Substitutions in an antibody Fv against a FecR C-terminal domain-containing protein

The target is the FecR C-terminal domain-containing protein of Williamwhitmania taraxaci.

Target sequence: MPNGSKVSFFYREAPLYEVFQEIERQYNVRIQSMGISNRTYTGFFRKGNLKETLDLVCQPMSLTYSIQGRMVTIK

Starting Fv, numbered sequentially along each chain: VH: QVQLQQSGPELVRPGASVKISCKASGYTFLNRLRNWVKQRPGQGLEWIGWIYPGISLTKYNEKFKGKATLTVDKSSSTAFMQLSSLTSEDSAVYFCATEGGNGSVYWGQGTTVTVSS VL: DIVMTQAAFSNPVTLGTSASISCRSSKSLLKSNGLIKLYWYLQRPGQSPQLLIYRASNRASGVPDRFSGSGSGTDFALRISRVEAEDVGVYYCGQSSDSPDTFGTGTKLELK

The predicted pose of the binder on its target:
């Protein structure tokens, strides 16, 4: 569950690579992505768990992801 | 497709307040900005501010601070703009517009506010 | 505030010919992340604005390919090939590269 004491990140039409770089920093993971260089994101995530964050970013963008250890693949 | 339905026209007296609604239908009310824009007759478009409903985060054009207040009601998927201390300069058509990424921008039909003594 | 400048009228055009509408910003719209948040809208008589072009050169969904956007920095243009009667209206450029969001004053497209 989100709560008001956690760090929140808001984006208005930001490049997806910028959003992914922040997720990498917040969760100490690597993100590998393909075919999304021209996409932008408007939305927010609150640091909680990695899956919740990825759902908040990927679902509105019609992207899927998989997690293997500390590697996240997004396509 | 996202549709925005705004409340009907308002005829109000100087010094009063008015509250305009902008109801979203479709998906993702929480994940899209609601911009508010003013258009006076014969004049262009003027940005008032936006609200992001998911966390009620707002940003205002400094010109409209103290004049406009942006709020949301998540349960009804409705954004509101209240205009206070109305003067004739506030007579205009007011639009809400939803904004997502990648050119996902849709406008409501507009709400005419007429301030008359 | 970034001032967006447009001429009030385009040259009148004949149906089926091309038109070009210019927009100039008082400051570069190019962000450090490489984005140019410059938009074009059409407002037909009695209607709400409709998005045509986002980020200078990308057509919004459902917009015919006869509309194209170009430009960078401070100088931008909207081109309409094969103008149709439904293209009549006022064209606004707008920017969200720097707060507050601002719009040009609009350019009216007229038919001969």
């Amino acid at each position: 569950m989100p709560n008001g004491s956690k760090v929140s990140f808001f984006y208005r039409e930001a490049p997806l690579y910028e959003v992914f770089q922040e997720i990498e920093r917040q969760y100490n993971v690597r993100i590998q992505s393909m075919g999304i260089s021209n996409r932008t994101y408007t939305g927010f995530f609150r640091k909680g768990n990695l899956k919740e964050t990825l759902d908040l970013v990927c679902q509105p963008m019609s992207l899927t992801y998989s997690i293997q250890g500390r590697m996240v693949t997004i396509k | 497709q996202v549709q925005l339905q705004q409340s009907g026209p308002e005829l109000v007296r100087p010094g009063a307040s008015v509250k305009i609604s902008c109801k979203a239908s479709g998906y993702t009310f929480l994940n899209r900005l609601r911009n508010w824009v003013k258009q006076r007759p014969g004049q262009g478009l003027e940005w008032i501010g936006w609200i992001y409903p998911g966390i009620s985060l707002t940003k205002y054009n400094e010109k409209f601070k103290g004049k406009a207040t942006l709020t949301v009601d998540k349960s009804s998927s409705t954004a509101f703009m209240q205009l206070s201390s109305l003067t004739s300069e506030d007579s205009a058509v007011y639009f809400c517009a939803t904004e997502g990424g990648n050119g996902s921008v849709y406008w409501g039909q507009g709400t005419t506010v007429t301030v008359s003594s | 505030d970034i001032v967006m400048t447009q001429a009030a009228f385009s040259n009148p055009v004949t149906l089926g010919t091309s038109a070009s509408i210019s927009c100039r910003s008082s400051k570069s719209l190019l962000k450090s992340n490489g984005l140019i948040k410059l938009y074009w809208y059409l407002q037909r008589p009695g209607q709400s604005p409709q998005l045509l072009i986002y980020r200078a050169s990308n057509r919004a969904s459902g917009v015919p390919d006869r509309f194209s956007g170009s430009g960078s920095g401070t100088d931008f243009a909207l081109r309409i090939s094969r103008v149709e009667a439904e293209d009549v209206g006022v064209y606004y450029c707008g920017q969200s590269s720097d707060s507050p969001d601002t719009f040009g004053t609009g350019t009216k497209l007229e038919l001969k």

All structures and effects on binding here are computed predictions, presumably reasonable but never measured.

Trial 1. Heavy-chain G101A and light-chain D101L replace a glycine grazing target T40 and T42 and an aspartate salt-bridged to target R12. Per the model, the pair probably impairs recognition, so the starting design remains the reference. The alanine brushes target T40, Y41, P60 and M61, while the leucine rests against R12 without balancing its charge. The missing salt bridge may be responsible, though heavy-chain N102 also loses a hydrogen bond to target T40.

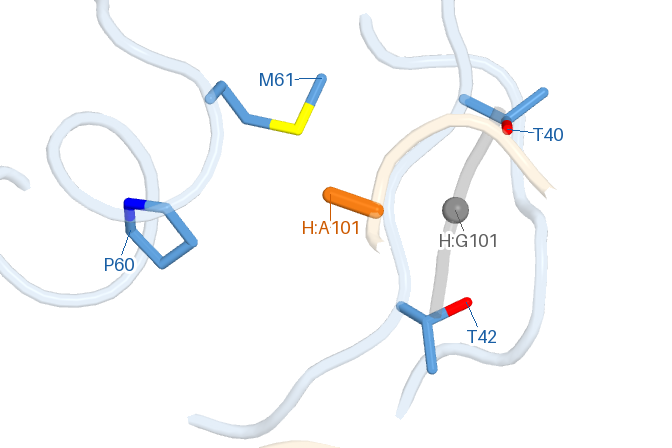
Heavy-chain G101A near target T40, T42, P60 and M61, with the old residue gray, the new orange and the target blue. Dashes in these pictures mark polar contacts in a single prediction; a bond that most other predictions lack is treated as absent in the text.

Trial 2. Heavy-chain T28N/G54R changes two residues with no steady target contact. The predicted effect on binding, judged against the reference, is an improvement, and both are carried forward. Heavy-chain N28 stays out of contact, while R54 lies against target F44. Covering that aromatic ring with a long side chain plausibly helps, although neither substitution is tested alone.

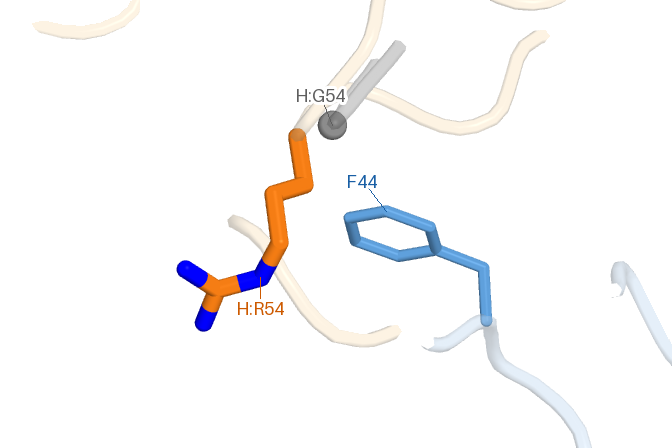
Heavy-chain G54R beside target F44.

Trial 3. Heavy-chain Y52L/L57I alters two CDR-H2 residues touching target F10; the tyrosine also covers G43 and F44. Under this pair, modelled binding is worse, and the reference stands. The new leucine retains F10 and F44 but loses G43, and the isoleucine disengages, suggesting poorer coverage of this hydrophobic patch.

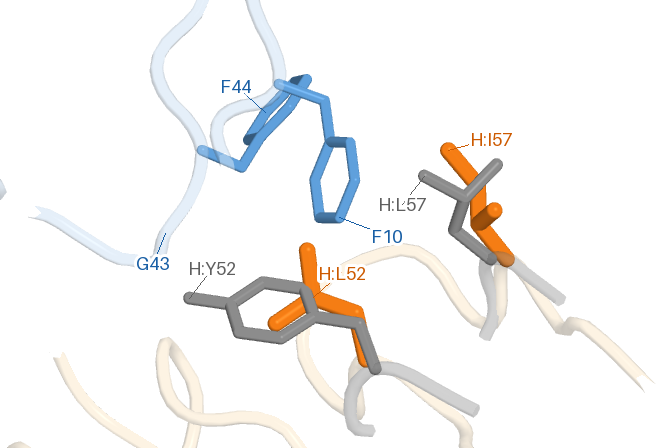
Heavy-chain Y52L/L57I with target F10, G43 and F44.

Trial 4. Heavy-chain N31H replaces a CDR-H1 asparagine resting on target P60. Per the model, it probably leaves recognition intact, and the reference is unchanged. Histidine meets the same proline, which seems to accept either side chain.

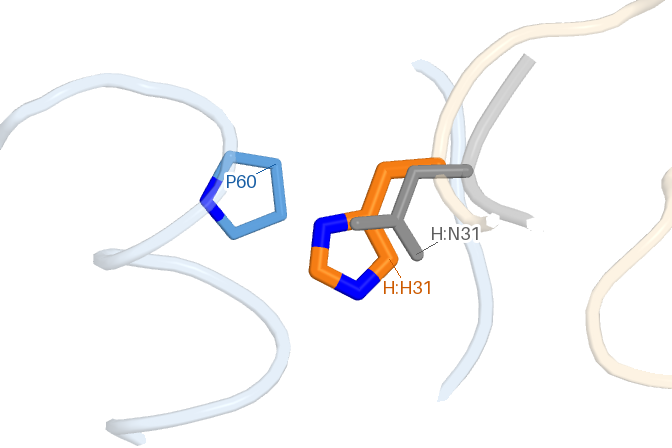
Heavy-chain N31H beside target P60.

Trial 5. Heavy-chain G100P replaces a CDR-H3 glycine that skims target T42. The computed effect on binding is an improvement, making this the reference. Proline only brushes target E13, and several contacts disappear, including the salt bridge from light-chain R55 to E13. The contacts do not explain the gain; proline may stiffen the loop in a useful shape.

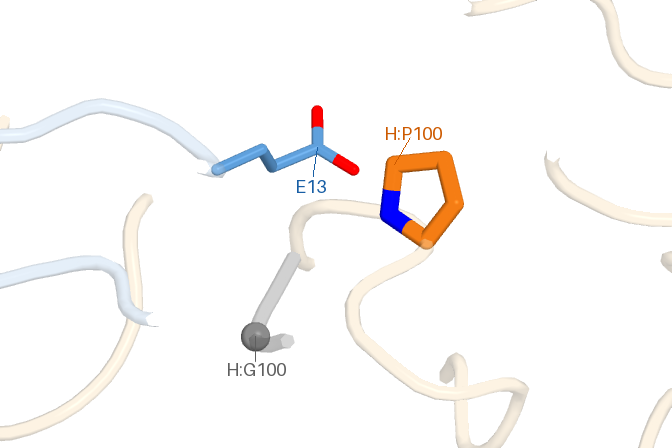
Heavy-chain G100P near target E13, with the old binder overlaid on the new pose.

Trial 6. Light-chain Y39I replaces a tyrosine hydrogen-bonded to target E13. Under this substitution, predicted binding is essentially unaffected, and the reference keeps tyrosine. Isoleucine makes no lasting contact, so that hydrogen bond appears dispensable.

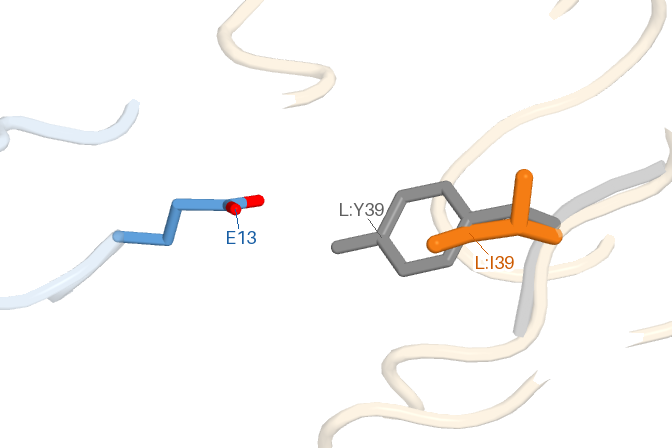
Light-chain Y39I near target E13.

Trial 7. Heavy-chain L33R/R54K accompanies light-chain S96G. The leucine sits against target F10, R12 and T42, the arginine now touches L56, and the serine grazes R12 and E13. Per the model, the set probably impairs recognition severely, and it is dropped. The Fv adopts a different pose: heavy-chain R33 hydrogen-bonds to target Q59 and S62, heavy-chain K54 pairs with target E52, and the glycine is out of contact. Placing a positive charge beside target R12 may disfavor the original pose.

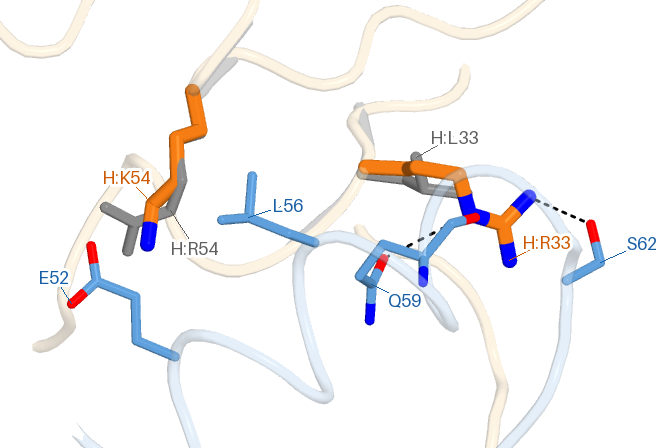
Heavy-chain L33R/R54K with target E52, L56, Q59 and S62, the old binder overlaid on the new pose.

Trial 8. Heavy-chain Y52F/G101K accompanies light-chain S96W. The tyrosine covers target F10, G43 and F44, the glycine backbone hydrogen-bonds to E13, and the serine skims R12 and E13. The predicted effect on binding is a reduction, so the reference holds. Phenylalanine loses target F44, lysine just reaches P60, and tryptophan leans on R12. Heavy-chain N102 also releases target R39 and T40, so a disturbed CDR-H3 may contribute.

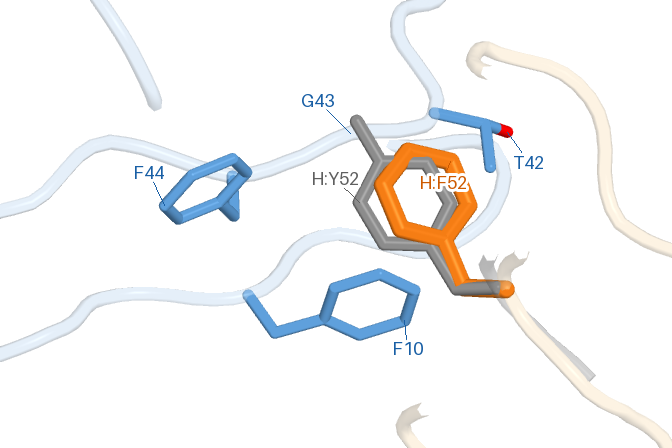
Heavy-chain Y52F with target F10, T42, G43 and F44.

Trial 9. Heavy-chain Y52A changes only the tyrosine spanning target F10, G43 and F44. Under this substitution, computed binding is worse, and tyrosine stays. Alanine reaches F10 alone, suggesting that a large ring is valuable for bridging the patch.

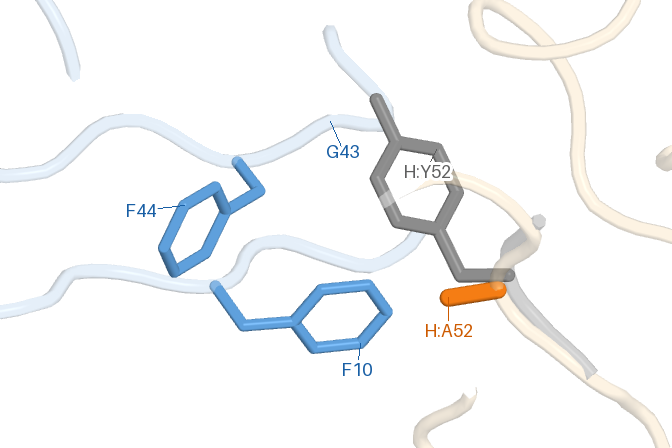
Heavy-chain Y52A with target F10, G43 and F44.

Trial 10. Heavy-chain P100K/S104L replaces the proline brushing target E13 and a serine without steady contact. Per the model, the pair probably impairs recognition and is not kept. Lysine grazes target P60, leucine finds no partner, and heavy-chain N102 loses contact with target R39 and the T40 backbone. Removing proline may let the loop rearrange.

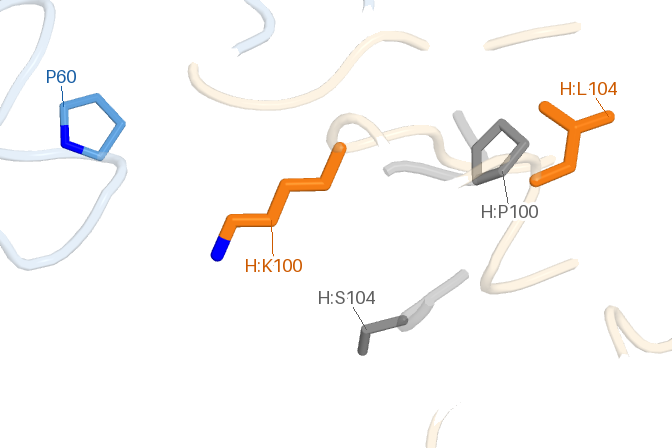
Heavy-chain P100K/S104L with target P60, the old binder overlaid on the new pose.

Trial 11. Light-chain L35M replaces a CDR-L1 leucine lying against target P15. The expected effect on binding is neutral, leaving the reference in place. Methionine keeps P15 and adds target T40, so either hydrophobic side chain apparently serves.

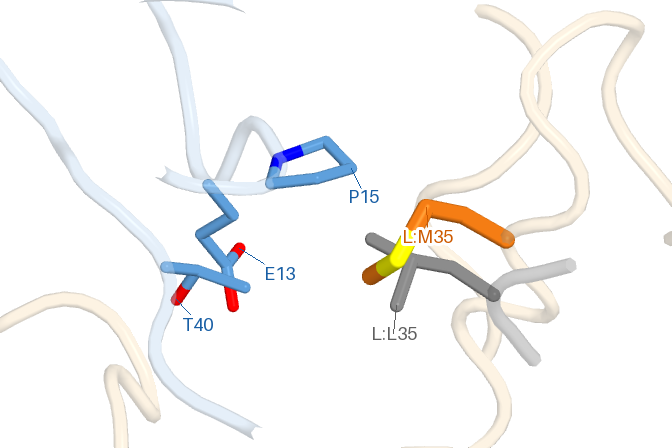
Light-chain L35M with target E13, P15 and T40.

Trial 12. Heavy-chain N31T/Y52S/R54D changes residues touching target P60, the F10, G43 and F44 patch, and L56, respectively. Under these substitutions, predicted binding is far worse, and none is retained. Threonine keeps P60, serine scarcely reaches F10, and aspartate sits against F44. Losing the ring while putting a carboxylate on a nonpolar surface is a likely cause.

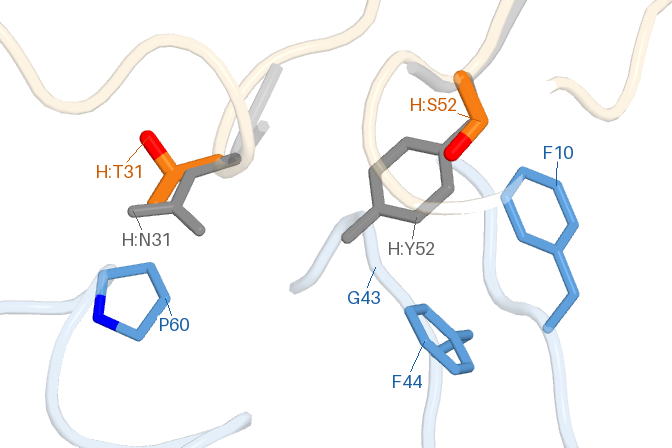
Heavy-chain N31T/Y52S with target F10, G43, F44 and P60.

Trial 13. Heavy-chain L33V accompanies light-chain N33P. The leucine contacts target F10, R12 and T42; the asparagine touches target P15 and hydrogen-bonds to E18 and, through its backbone, Y17. Per the model, the pair probably impairs recognition, and the reference stands. Valine merely grazes T42, and proline Y17. Shorter reach and missing hydrogen bonds could each contribute.

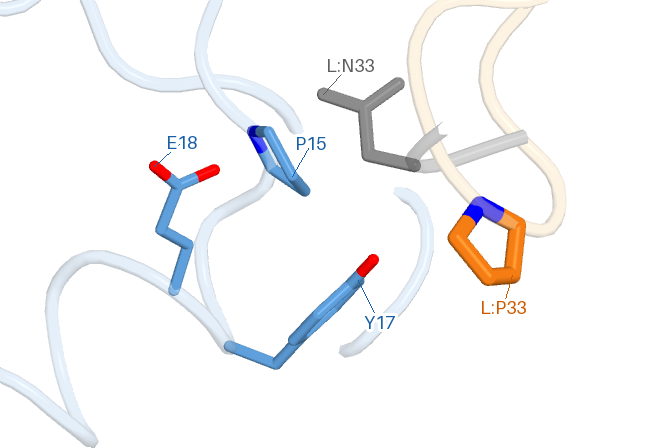
Light-chain N33P with target P15, Y17 and E18.

Trial 14. Heavy-chain I55L accompanies light-chain R55K/D101S. The isoleucine touches target F44, the arginine hydrogen-bonds to T40 and the N38 backbone, and the aspartate pairs with R12. The modelled effect on binding is a large reduction, and the set is discarded. Leucine keeps F44, lysine bonds to N38 but no longer to T40, and serine disengages. Target R12 loses its counter-charge and lies near positively charged light-chain K37, probably an unfavorable arrangement.

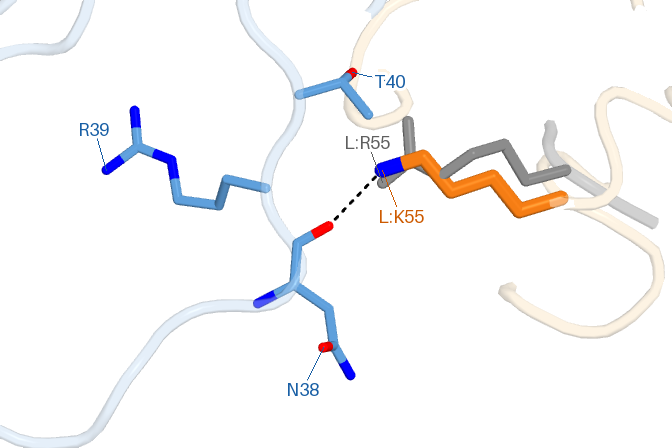
Light-chain R55K with target N38, R39 and T40.

Trial 15. Heavy-chain N31H/E99F/V105E replaces the asparagine on target P60, a glutamate against target E13 and T42, and a valine without steady contact. Under these substitutions, predicted binding is better, and all three enter the reference. Histidine keeps P60, phenylalanine brushes target R12, and the new glutamate has no partner. Light-chain R55 regains its salt bridge to target E13. Since N31H alone is neutral in trial 4, removing a negative charge beside E13 is a plausible explanation, though V105E may contribute.

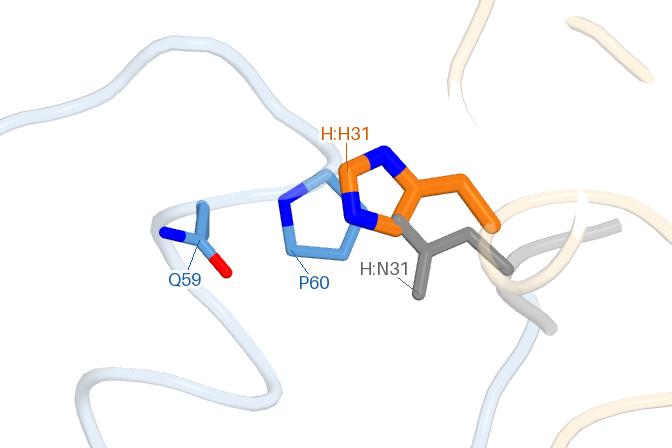
Heavy-chain N31H with target Q59 and P60.

Trial 16. Heavy-chain H31N/F99E/P100K changes residues that touch target P60, graze R12 and rest on E13, respectively. Per the model, the set probably impairs recognition, so the reference holds. Asparagine keeps P60, glutamate pairs with R12 but sits near E13, and the lysine residue hydrogen-bonds to target T42 and P60. Charge repulsion and the loss of proline may outweigh these bonds; heavy-chain N102 also loses its bonds to target T40.

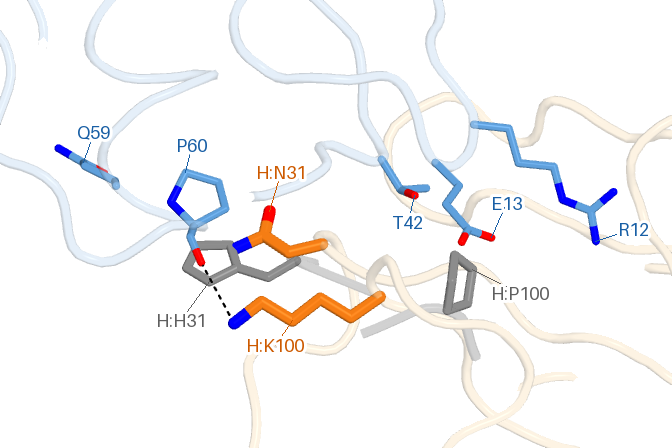
Heavy-chain H31N/P100K with target R12, E13, T42, Q59 and P60.

Trial 17. Heavy-chain F99D and light-chain S96R replace residues lightly touching target R12 and, for the serine, E13. The computed effect on binding is a reduction, and neither is kept. Aspartate forms a salt bridge with R12 and arginine with E13, but each also approaches the neighboring like charge, which may cancel the benefit. Light-chain R55 loses its own bridge to target E13.

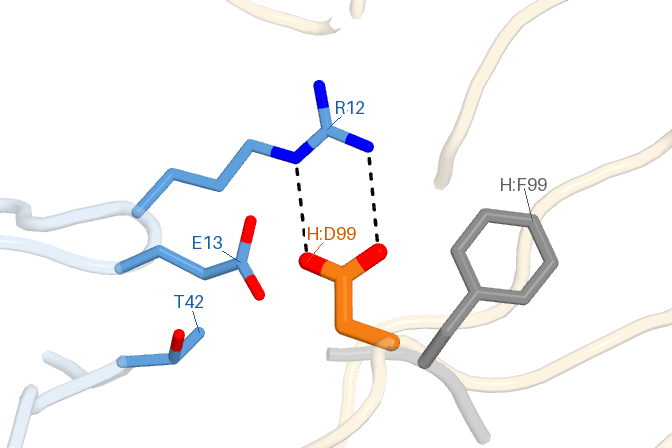
Heavy-chain F99D with target R12, E13 and T42.

The best design is the trial 15 reference, carrying heavy-chain T28N/N31H/G54R/E99F/G100P/V105E and an unchanged light chain. It is predicted to bind far better than the start, with a confidently modelled interface.

Final sequence: VH: QVQLQQSGPELVRPGASVKISCKASGYNFLHRLRNWVKQRPGQGLEWIGWIYPRISLTKYNEKFKGKATLTVDKSSSTAFMQLSSLTSEDSAVYFCATFPGNGSEYWGQGTTVTVSS VL: DIVMTQAAFSNPVTLGTSASISCRSSKSLLKSNGLIKLYWYLQRPGQSPQLLIYRASNRASGVPDRFSGSGSGTDFALRISRVEAEDVGVYYCGQSSDSPDTFGTGTKLELK

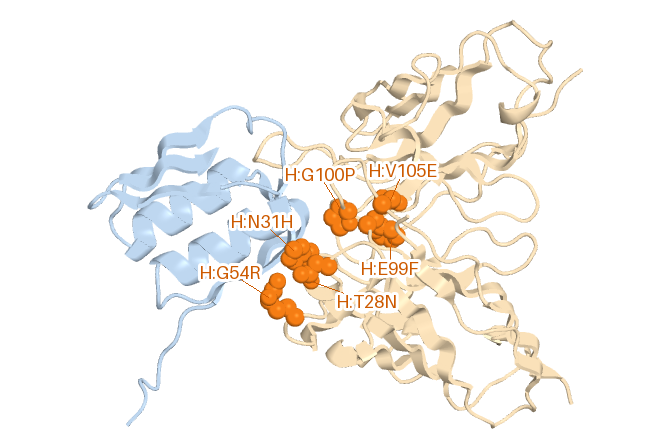
The final complex, with the target pale blue, the binder pale orange and side chains differing from the start as orange spheres.

The predictions favor broad coverage of target F10, G43 and F44. Heavy-chain Y52 has the clearest support, surrounded by hydrophobic W50, I55 and L57 and the long side chain of R54. They also favor proline at heavy-chain 100 and, on evidence from combined substitutions, leucine at heavy-chain 33 and an uncharged residue at 99.

On the polar side, the favored design pairs light-chain D101 with target R12 and light-chain R55 with target E13, while heavy-chain N102 hydrogen-bonds to target T40. Heavy-chain 31 and light-chain 35 and 39 tolerate the single substitutions tried. The predictions argue against shrinking heavy-chain Y52, removing the acidic partner of target R12, or adding charges that face both R12 and E13 at once.